Student: The target is COP9 signalosome complex subunit 2 from Rhabditida: MDLLQHFYETTLDALKDAKNERLWFKTNTKLGKLFFDLHEFGKLEKIVKQLKFSCKNEMGEEDQRKGTQLLEIYALEIQMYTEQKNNKALKSVYELATQAIHTKSAIPHPLILGTIRGNF

The starting design is an 89-residue minibinder: SLKELIRKLIRLAESSDDDEDDLEEVIELLRRIADDDDDDDDASRAIRAMARFMLDFIEDDDEPDSPDDLFEFFKIWVKIWLKLIRRLQ

The two are predicted to dock like this:
Amino acid sequence: MDLLQHFYETTLDALKDAKNERLWFKTNTKLGKLFFDLHEFGKLEKIVKQLKFSCKNEMGEEDQRKGTQLLEIYALEIQMYTEQKNNKALKSVYELATQAIHTKSAIPHPLILGTIRGNF
Amino acid sequence: SLKELIRKLIRLAESSDDDEDDLEEVIELLRRIADDDDDDDDASRAIRAMARFMLDFIEDDDEPDSPDDLFEFFKIWVKIWLKLIRRLQ
């Protein structure tokens, strides 16, 4: 197993045990961007799953307080599906991202908005 | 040496109270670790990559972290670095 991958997984476990959701989320998104650059889309999909799960409440429903985090995840997915040329999934994620922006349940970062708009 | 630089990081993590001067010293040590290319074994490459990732995390202009969060993150990573160094001995 790659030492670097072991390091990232150990870091994520330690952040989860420390209950630091903010650092855990930020570390996962940066790891996701690294896997995108390496074309490791299987690992990126796993990260997207974990990030989406963290945006759900105890009832399994999307947490409305996590709108900004959801937009970051959608931006990662848009980049991934664009590179994979998966236009069906890309269209679905774009509709979800647009709904999150229009409801103003999220405070979108300008770079995230640029990624979403630049791919459509 | 990488071991000596990492020991300095551990001492800073144990003594730090989120002082801005201590954070700058952490950043400088991370840069020295990331730029150290004396060795090319798997452990040295992993340590340099970890330092680079931490620098990218700290220098992220999109969402600056509070000093308290950065020191918590640093302390977690120092414990991991210590374990990795022991395993690679």
């Amino acid at each position: 197993m790659d030492l670097l991958q072991h390091f990232y997984e150990t870091t994520l476990d330690a952040l989860k045990d420390a209950k630091n959701e903010r650092l855990w989320f930020k570390t996962n998104t940066k790891l996701g961007k690294l896997f995108f650059d390496l074309h490791e889309f299987g690992k990126l999909e796993k990260i997207v799953k974990q990030l989406k799960f963290s945006c759900k409440n105890e009832m399994g429903e999307e947490d409305q307080r996590k709108g900004t985090q959801l937009l970051e995840i959608y931006a990662l997915e848009i980049q991934m599906y664009t590179e994979q040329k998966n236009n069906k999934a890309l269209k679905s994620v774009y509709e979800l991202a647009t709904q999150a922006i229009h409801t103003k349940s999220a405070i979108p970062h300008p770079l995230i908005l640029g990624t979403i708009r630049g791919n459509f | 040496s990488l071991k000596e630089l990492i020991r300095k990081l551990i001492r800073l993590a144990e003594s730090s109270d989120d002082d801005e001067d201590d954070l700058e010293e952490v950043i400088e040590l991370l840069r020295r670790i990331a730029d150290d290319d004396d060795d090319d074994d798997d452990a040295s490459r992993a340590i340099r990559a970890m330092a680079r990732f931490m620098l990218d995390f700290i220098e992220d202009d999109d969402e600056p972290d509070s000093p308290d969060d950065l020191f918590e993150f640093f302390k977690i990573w120092v414990k991991i670095w210590l374990k990795l160094i022991r395993r690679l001995q």

What is the site like?

Tutor: It is mostly helical. Binder helices 3 and 4 cover the target's hydrophobic L3, L4, F7, L15 and L23, while acidic residues in and around their connecting loop face the target's R22, K26 and K30. All the structures and outcomes here are computed predictions about the interface, not measurements.

Student: Binder D69, in helix 4, forms a salt bridge with target R22 and rests against L23. Does predicted binding survive D69→E intact?

Tutor: Yes, intact. The longer acid keeps both contacts, which probably explains the tie. The starting design remains the incumbent, the best so far, and only an improvement replaces it.

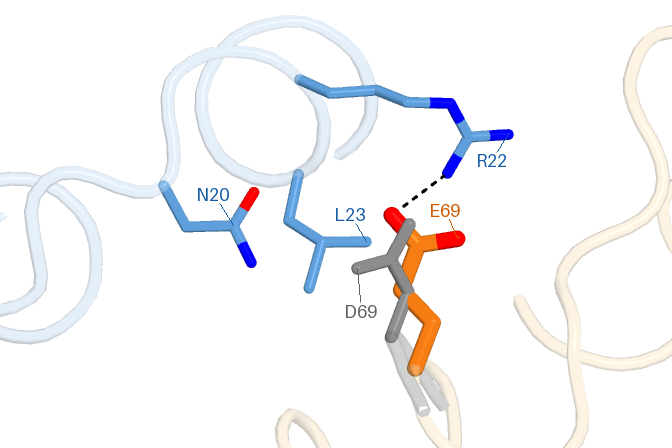
D69→E near target N20, R22 and L23, with the old side chain gray, the new one orange and target residues blue. Dashes in these pictures mark polar contacts in a single prediction; the text follows the consensus of the predictions, so the two can differ.

Student: Binder loop residue D62 touches target H109 and shares a backbone hydrogen bond with it. Is the predicted effect of D62→Y on affinity positive, negative or null?

Tutor: Negative. No reliable pose emerges, so new contacts are unknown. A bulky ring may suit this loop less than a small acid does.

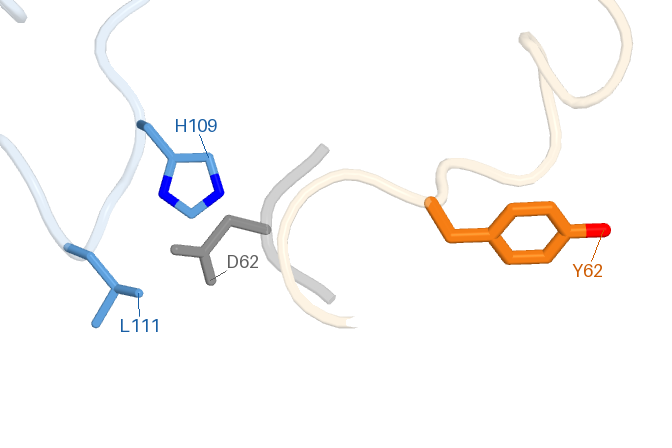
D62→Y laid onto the earlier design's pose, beside target H109 and L111.

Student: The binder's E72, in helix 4, hydrogen-bonds to target N20. Is the E72→H design expected to bind more tightly or more loosely than the incumbent?

Tutor: Neither; it is predicted to bind about as well. Histidine finds no lasting contact, suggesting that the hydrogen bond is dispensable.

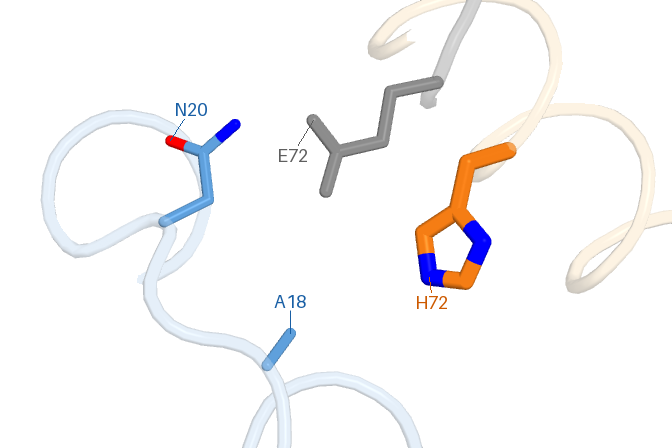
E72→H beside target A18 and N20.

Student: Binder A43, in helix 3, only grazes target L3. Evaluate A43→V: better, worse or equivalent?

Tutor: Equivalent, by prediction. Valine has no consistent contact, so this position seems peripheral.

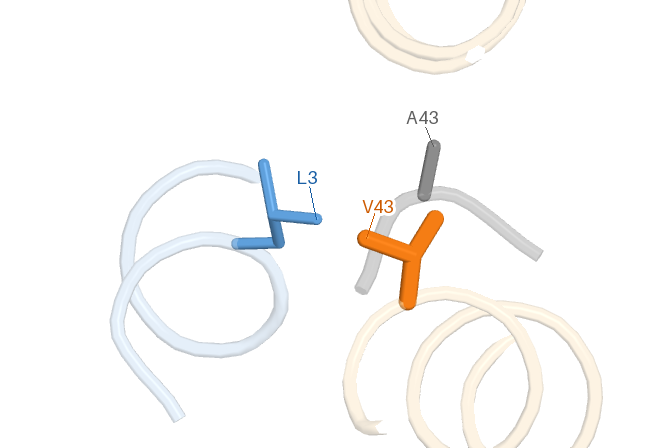
A43→V beside target L3.

Student: Binder W81, in helix 4, lies against target F7, and binder D69 pairs with target R22. Does predicted binding survive D69→E with W81→F?

Tutor: Yes, intact. Neither new residue holds a steady contact, so the old ones appear nonessential here.

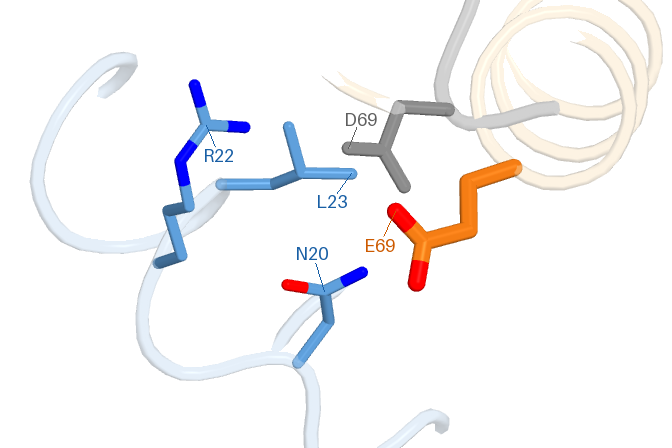
D69→E beside target N20, R22 and L23.

Student: Binder D42, in helix 3, brushes target L3. With D42→E plus D69→E at the R22 salt bridge, is the predicted effect positive, negative or null?

Tutor: Null. Binder E42 reaches the backbone of target M1 with a hydrogen bond, and E69 keeps the bridge. A bond to a chain end, often mobile, may be worth little.

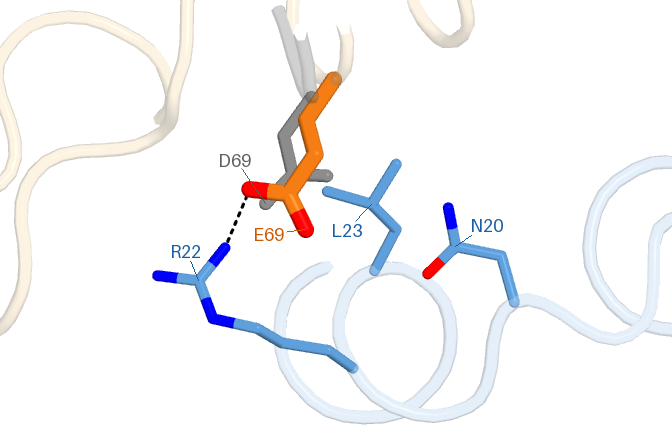
D69→E with target N20, R22 and L23.

Student: Binder loop residue E63 has a backbone hydrogen bond to target K26 and sits near the target's like-charged E72. Does E63→Q tighten or loosen modelled binding?

Tutor: Neither. Glutamine keeps the bond and removes the like-charge pairing, so that repulsion probably costs little.

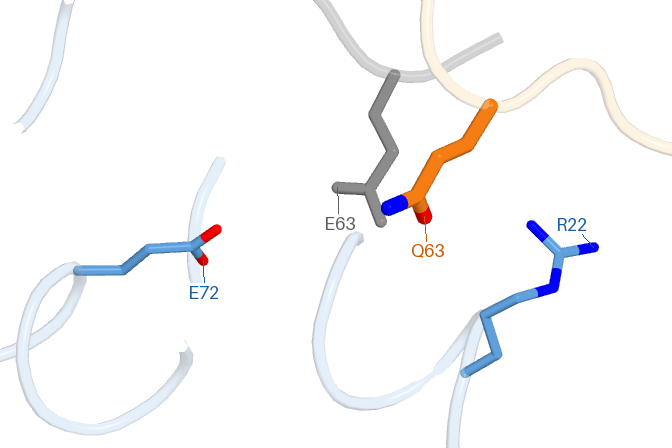
E63→Q near target R22 and E72.

Student: Binder D56, in helix 3, makes a salt bridge with target K30. Is D56→P better, worse or equivalent?

Tutor: Worse in the prediction, with no dependable pose. Proline lacks both the charge and the backbone amide hydrogen a helix needs; either loss could matter.

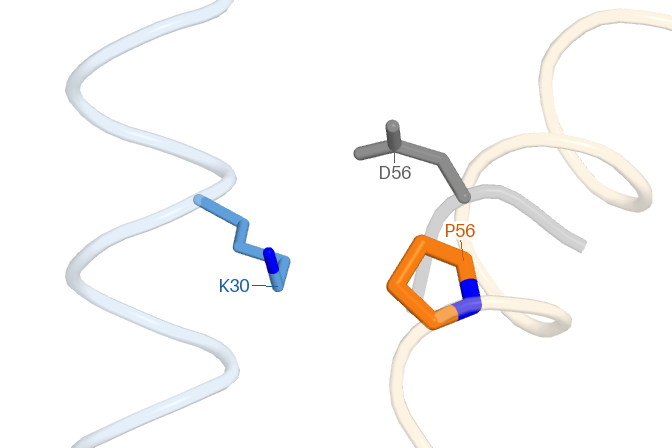
D56→P beside target K30.

Student: Binder R87, in helix 4, skims target H6. Does computed binding survive R87→S?

Tutor: Yes, intact. Serine makes no stable contact, but there is apparently little to lose. Binder D56 also loses its bridge to target K30, hinting that proline's problem there is more about the helix.

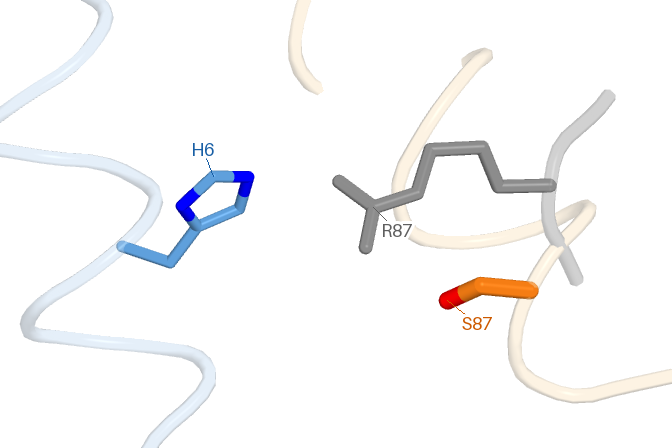
R87→S beside target H6.

Student: Binder L84, in helix 4, leans on target F7. Is the predicted effect of L84→F positive, negative or null?

Tutor: Null. The ring reaches target L3, H6 and F7, but binder W81 loses F7, so gains and losses may cancel.

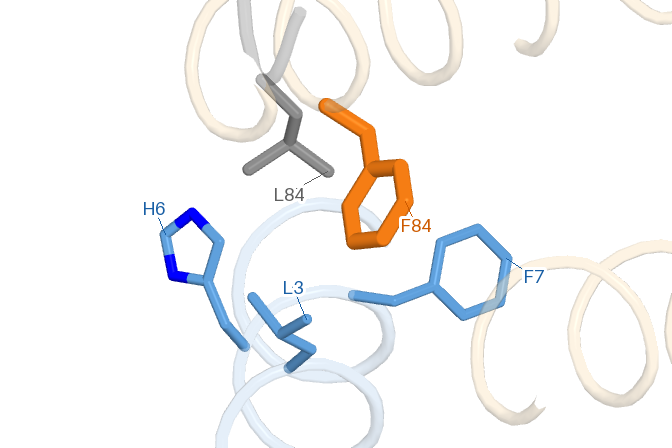
L84→F among target L3, H6 and F7.

Student: Binder A46, in helix 3, sits against target L3. Is A46→L expected to bind more tightly or more loosely?

Tutor: More loosely, by prediction, and its placement is uncertain. The space may be too tight for leucine.

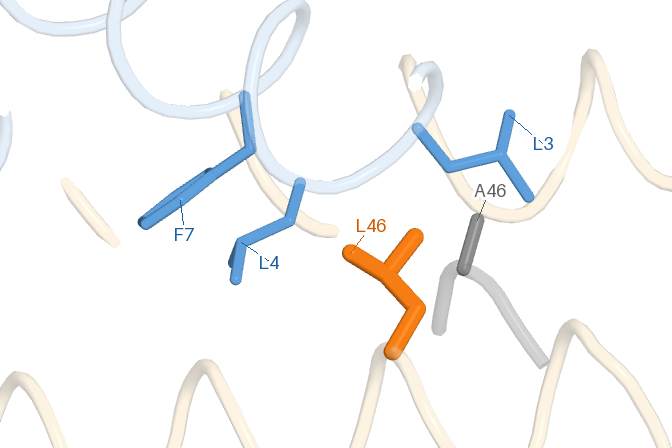
A46→L near target L3, L4 and F7.

Student: Binder F53, in helix 3, nestles among target Y8, T27 and K30. Evaluate F53→P.

Tutor: A worse predicted binder, without a trustworthy pose. Proline removes a broad aromatic surface and probably distorts the helix too.

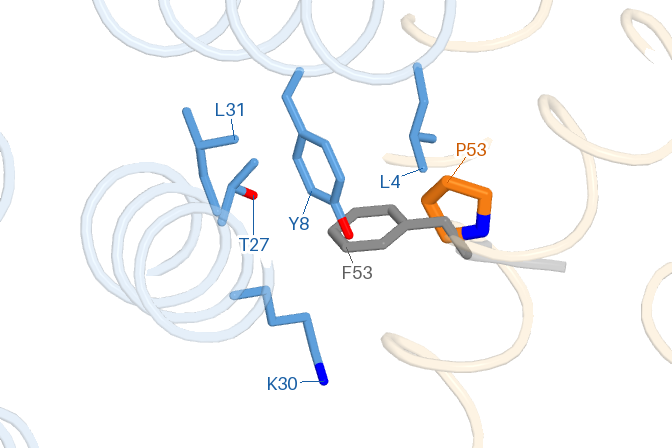
F53→P near target L4, Y8, T27, K30 and L31.

Student: In binder helix 3, F57 contacts target L23, K26 and K30, while D42 grazes target L3. Does predicted binding survive D42→E with F57→I?

Tutor: Yes, and it improves, so both edits enter the new incumbent. E42 hydrogen-bonds to the target's M1 backbone, though near its acidic D2. I57 touches target K26, and binder F53 and M54 now reach target F7. The smaller side chain may let the helix settle differently. The earlier tie involving D42→E points toward F57→I, but no design isolates it.

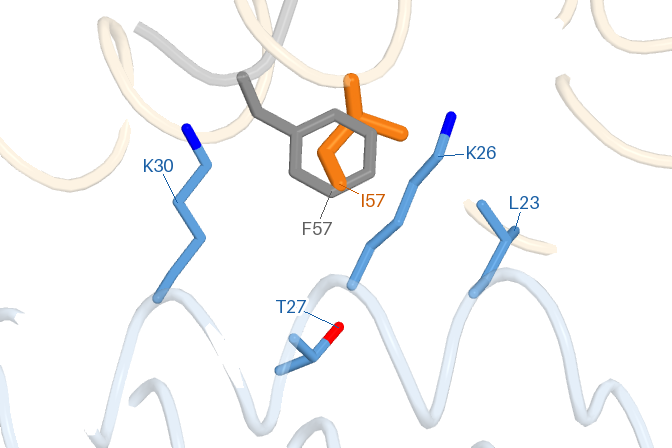
F57→I beside target L23, K26, T27 and K30.

Student: In this incumbent, binder D69 only brushes target N20 and L23. Is the predicted effect of D69→E now positive, negative or null?

Tutor: Null. Glutamate bridges to target R22, while binder D60 loses its bridge to target K26, possibly an even trade.

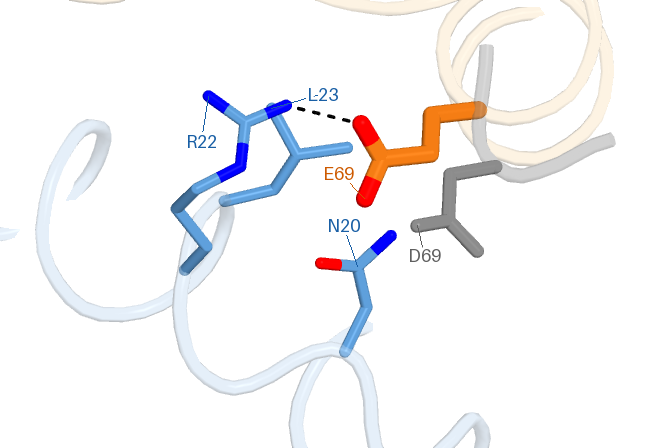
D69→E near target N20, R22 and L23.

Student: Binder F53 now touches target F7, Y8, T27 and K30. Does F53→Y bind more tightly or more loosely in the model?

Tutor: Neither. Tyrosine keeps those contacts and hydrogen-bonds to target T27, which may only repay the cost of taking its hydroxyl out of water.

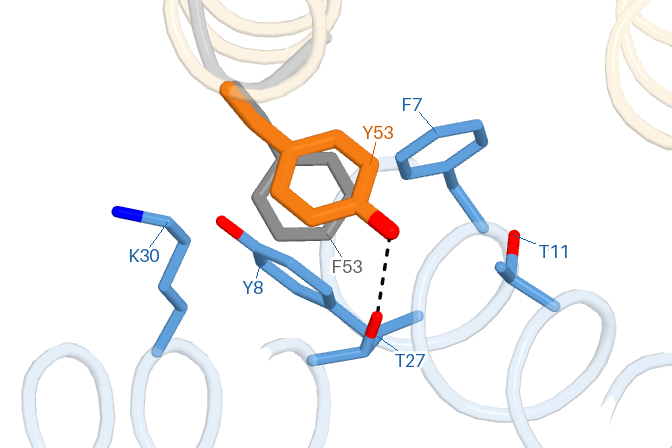
F53→Y among target F7, Y8, T11, T27 and K30.

Student: Binder F73, in helix 4, meets target L15 and L23, and binder E42 bonds to target M1. Evaluate E42→W with F73→Y.

Tutor: A worse predicted binder, with no well-defined pose. A hydroxyl among leucines could be costly, as could tryptophan's bulk, but the two cannot be separated.

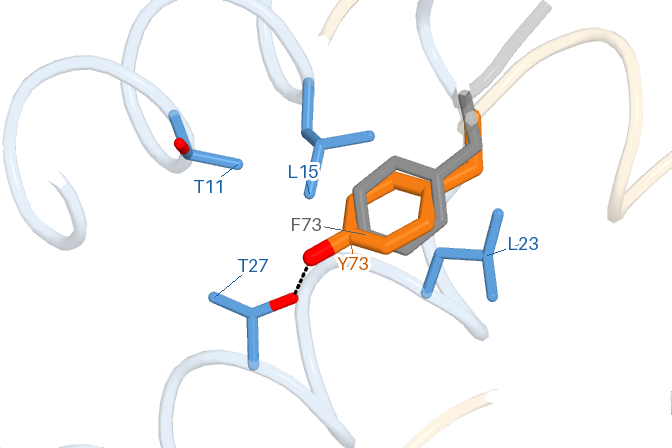
F73→Y near target T11, L15, L23 and T27.

Student: At that same contact with target L15 and L23, does predicted binding survive F73→L alone?

Tutor: Yes, and it improves greatly, making this the incumbent. Leucine keeps both contacts. Binder I57 gains target K30, binder E63 settles against target K26, and binder P64 forms a backbone hydrogen bond with target R22. Leucine plausibly fits better than the ring, letting the loop draw closer.

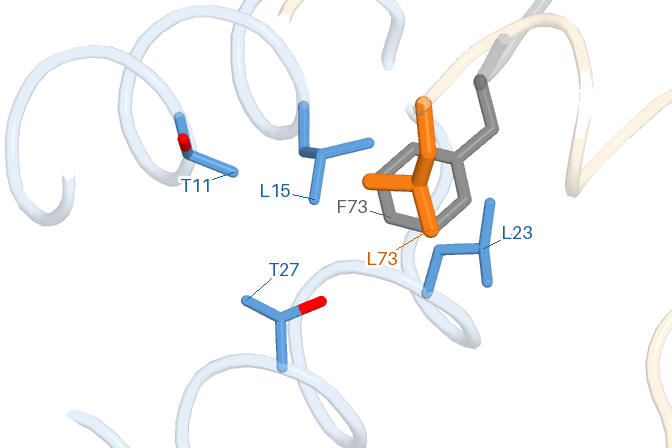
F73→L among target T11, L15, L23 and T27.

Student: Binder E72 still hydrogen-bonds to target N20. Is the predicted effect of E72→L positive, negative or null?

Tutor: Positive, and the edit joins the incumbent. Leucine trades that bond for packing against target L15, A18 and N20, probably extending the hydrophobic patch in a way that glutamate and histidine do not. Binder D69 also bridges to target R22, while binder D60 loses its bridge to K26.

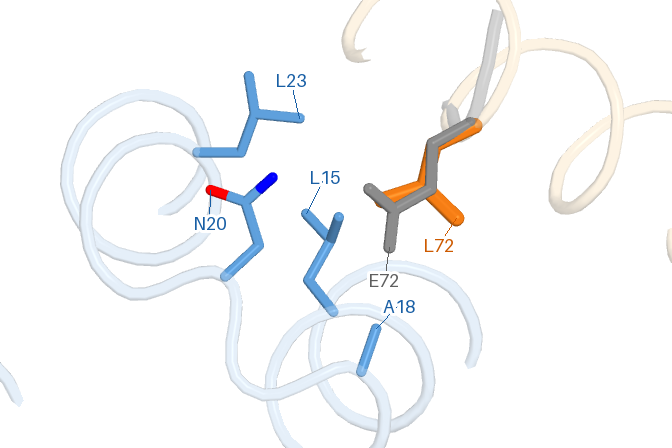
E72→L beside target L15, A18, N20 and L23.

Student: Binder L73 touches target L15 and L23, and binder L84 touches target L3. Does L73→V with L84→H tighten or loosen predicted binding?

Tutor: It loosens it greatly. Both positions keep their partners, but binder F53 loses target F7 and binder E63 lets go of target K26. Valine may be too short, or histidine too polar; neither is isolated.

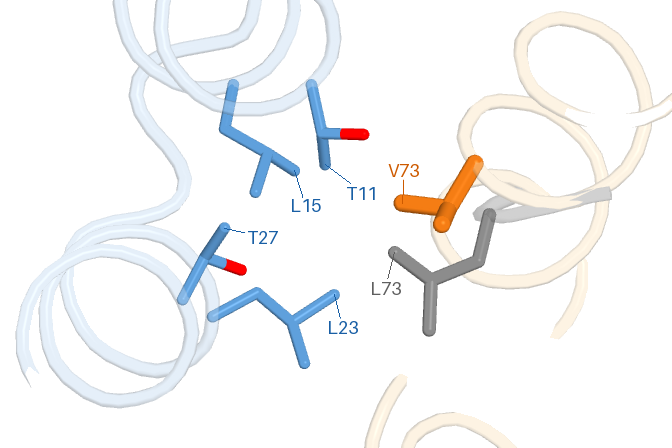
L73→V near target T11, L15, L23 and T27.

Student: Which design is best overall?

Tutor: The one carrying D42→E, F57→I, E72→L and F73→L. Its modelled interface is confident, and it is predicted to bind far better than the start: SLKELIRKLIRLAESSDDDEDDLEEVIELLRRIADDDDDDDEASRAIRAMARFMLDIIEDDDEPDSPDDLFLLFKIWVKIWLKLIRRLQ

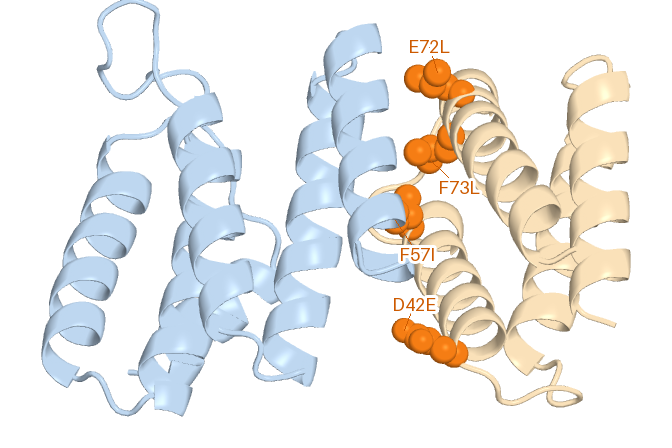
The whole final complex, with the target pale blue, the binder pale orange and side chains that differ from the start as orange spheres.

Student: What does this target want from a binder?

Tutor: The predictions favor well-fitted hydrophobic side chains over sheer bulk. In binder helix 4, that means leucine at 73 against target L15 and L23, and leucine at 72 against target L15 and A18, with binder W77 and I80 covering target F7. In helix 3, they favor small alanine at 46, an aromatic ring at 53 and, less certainly, isoleucine at 57. The best design retains acids at binder 56, 60, 65 and 69 facing target R22, K26 and K30, although individual salt bridges seem expendable.

They disfavor proline in helix 3 and bulky replacements at 46 or 62, along with the pairs E42→W with F73→Y and L73→V with L84→H. An added hydrogen bond or peripheral contact alone brings no clear predicted gain.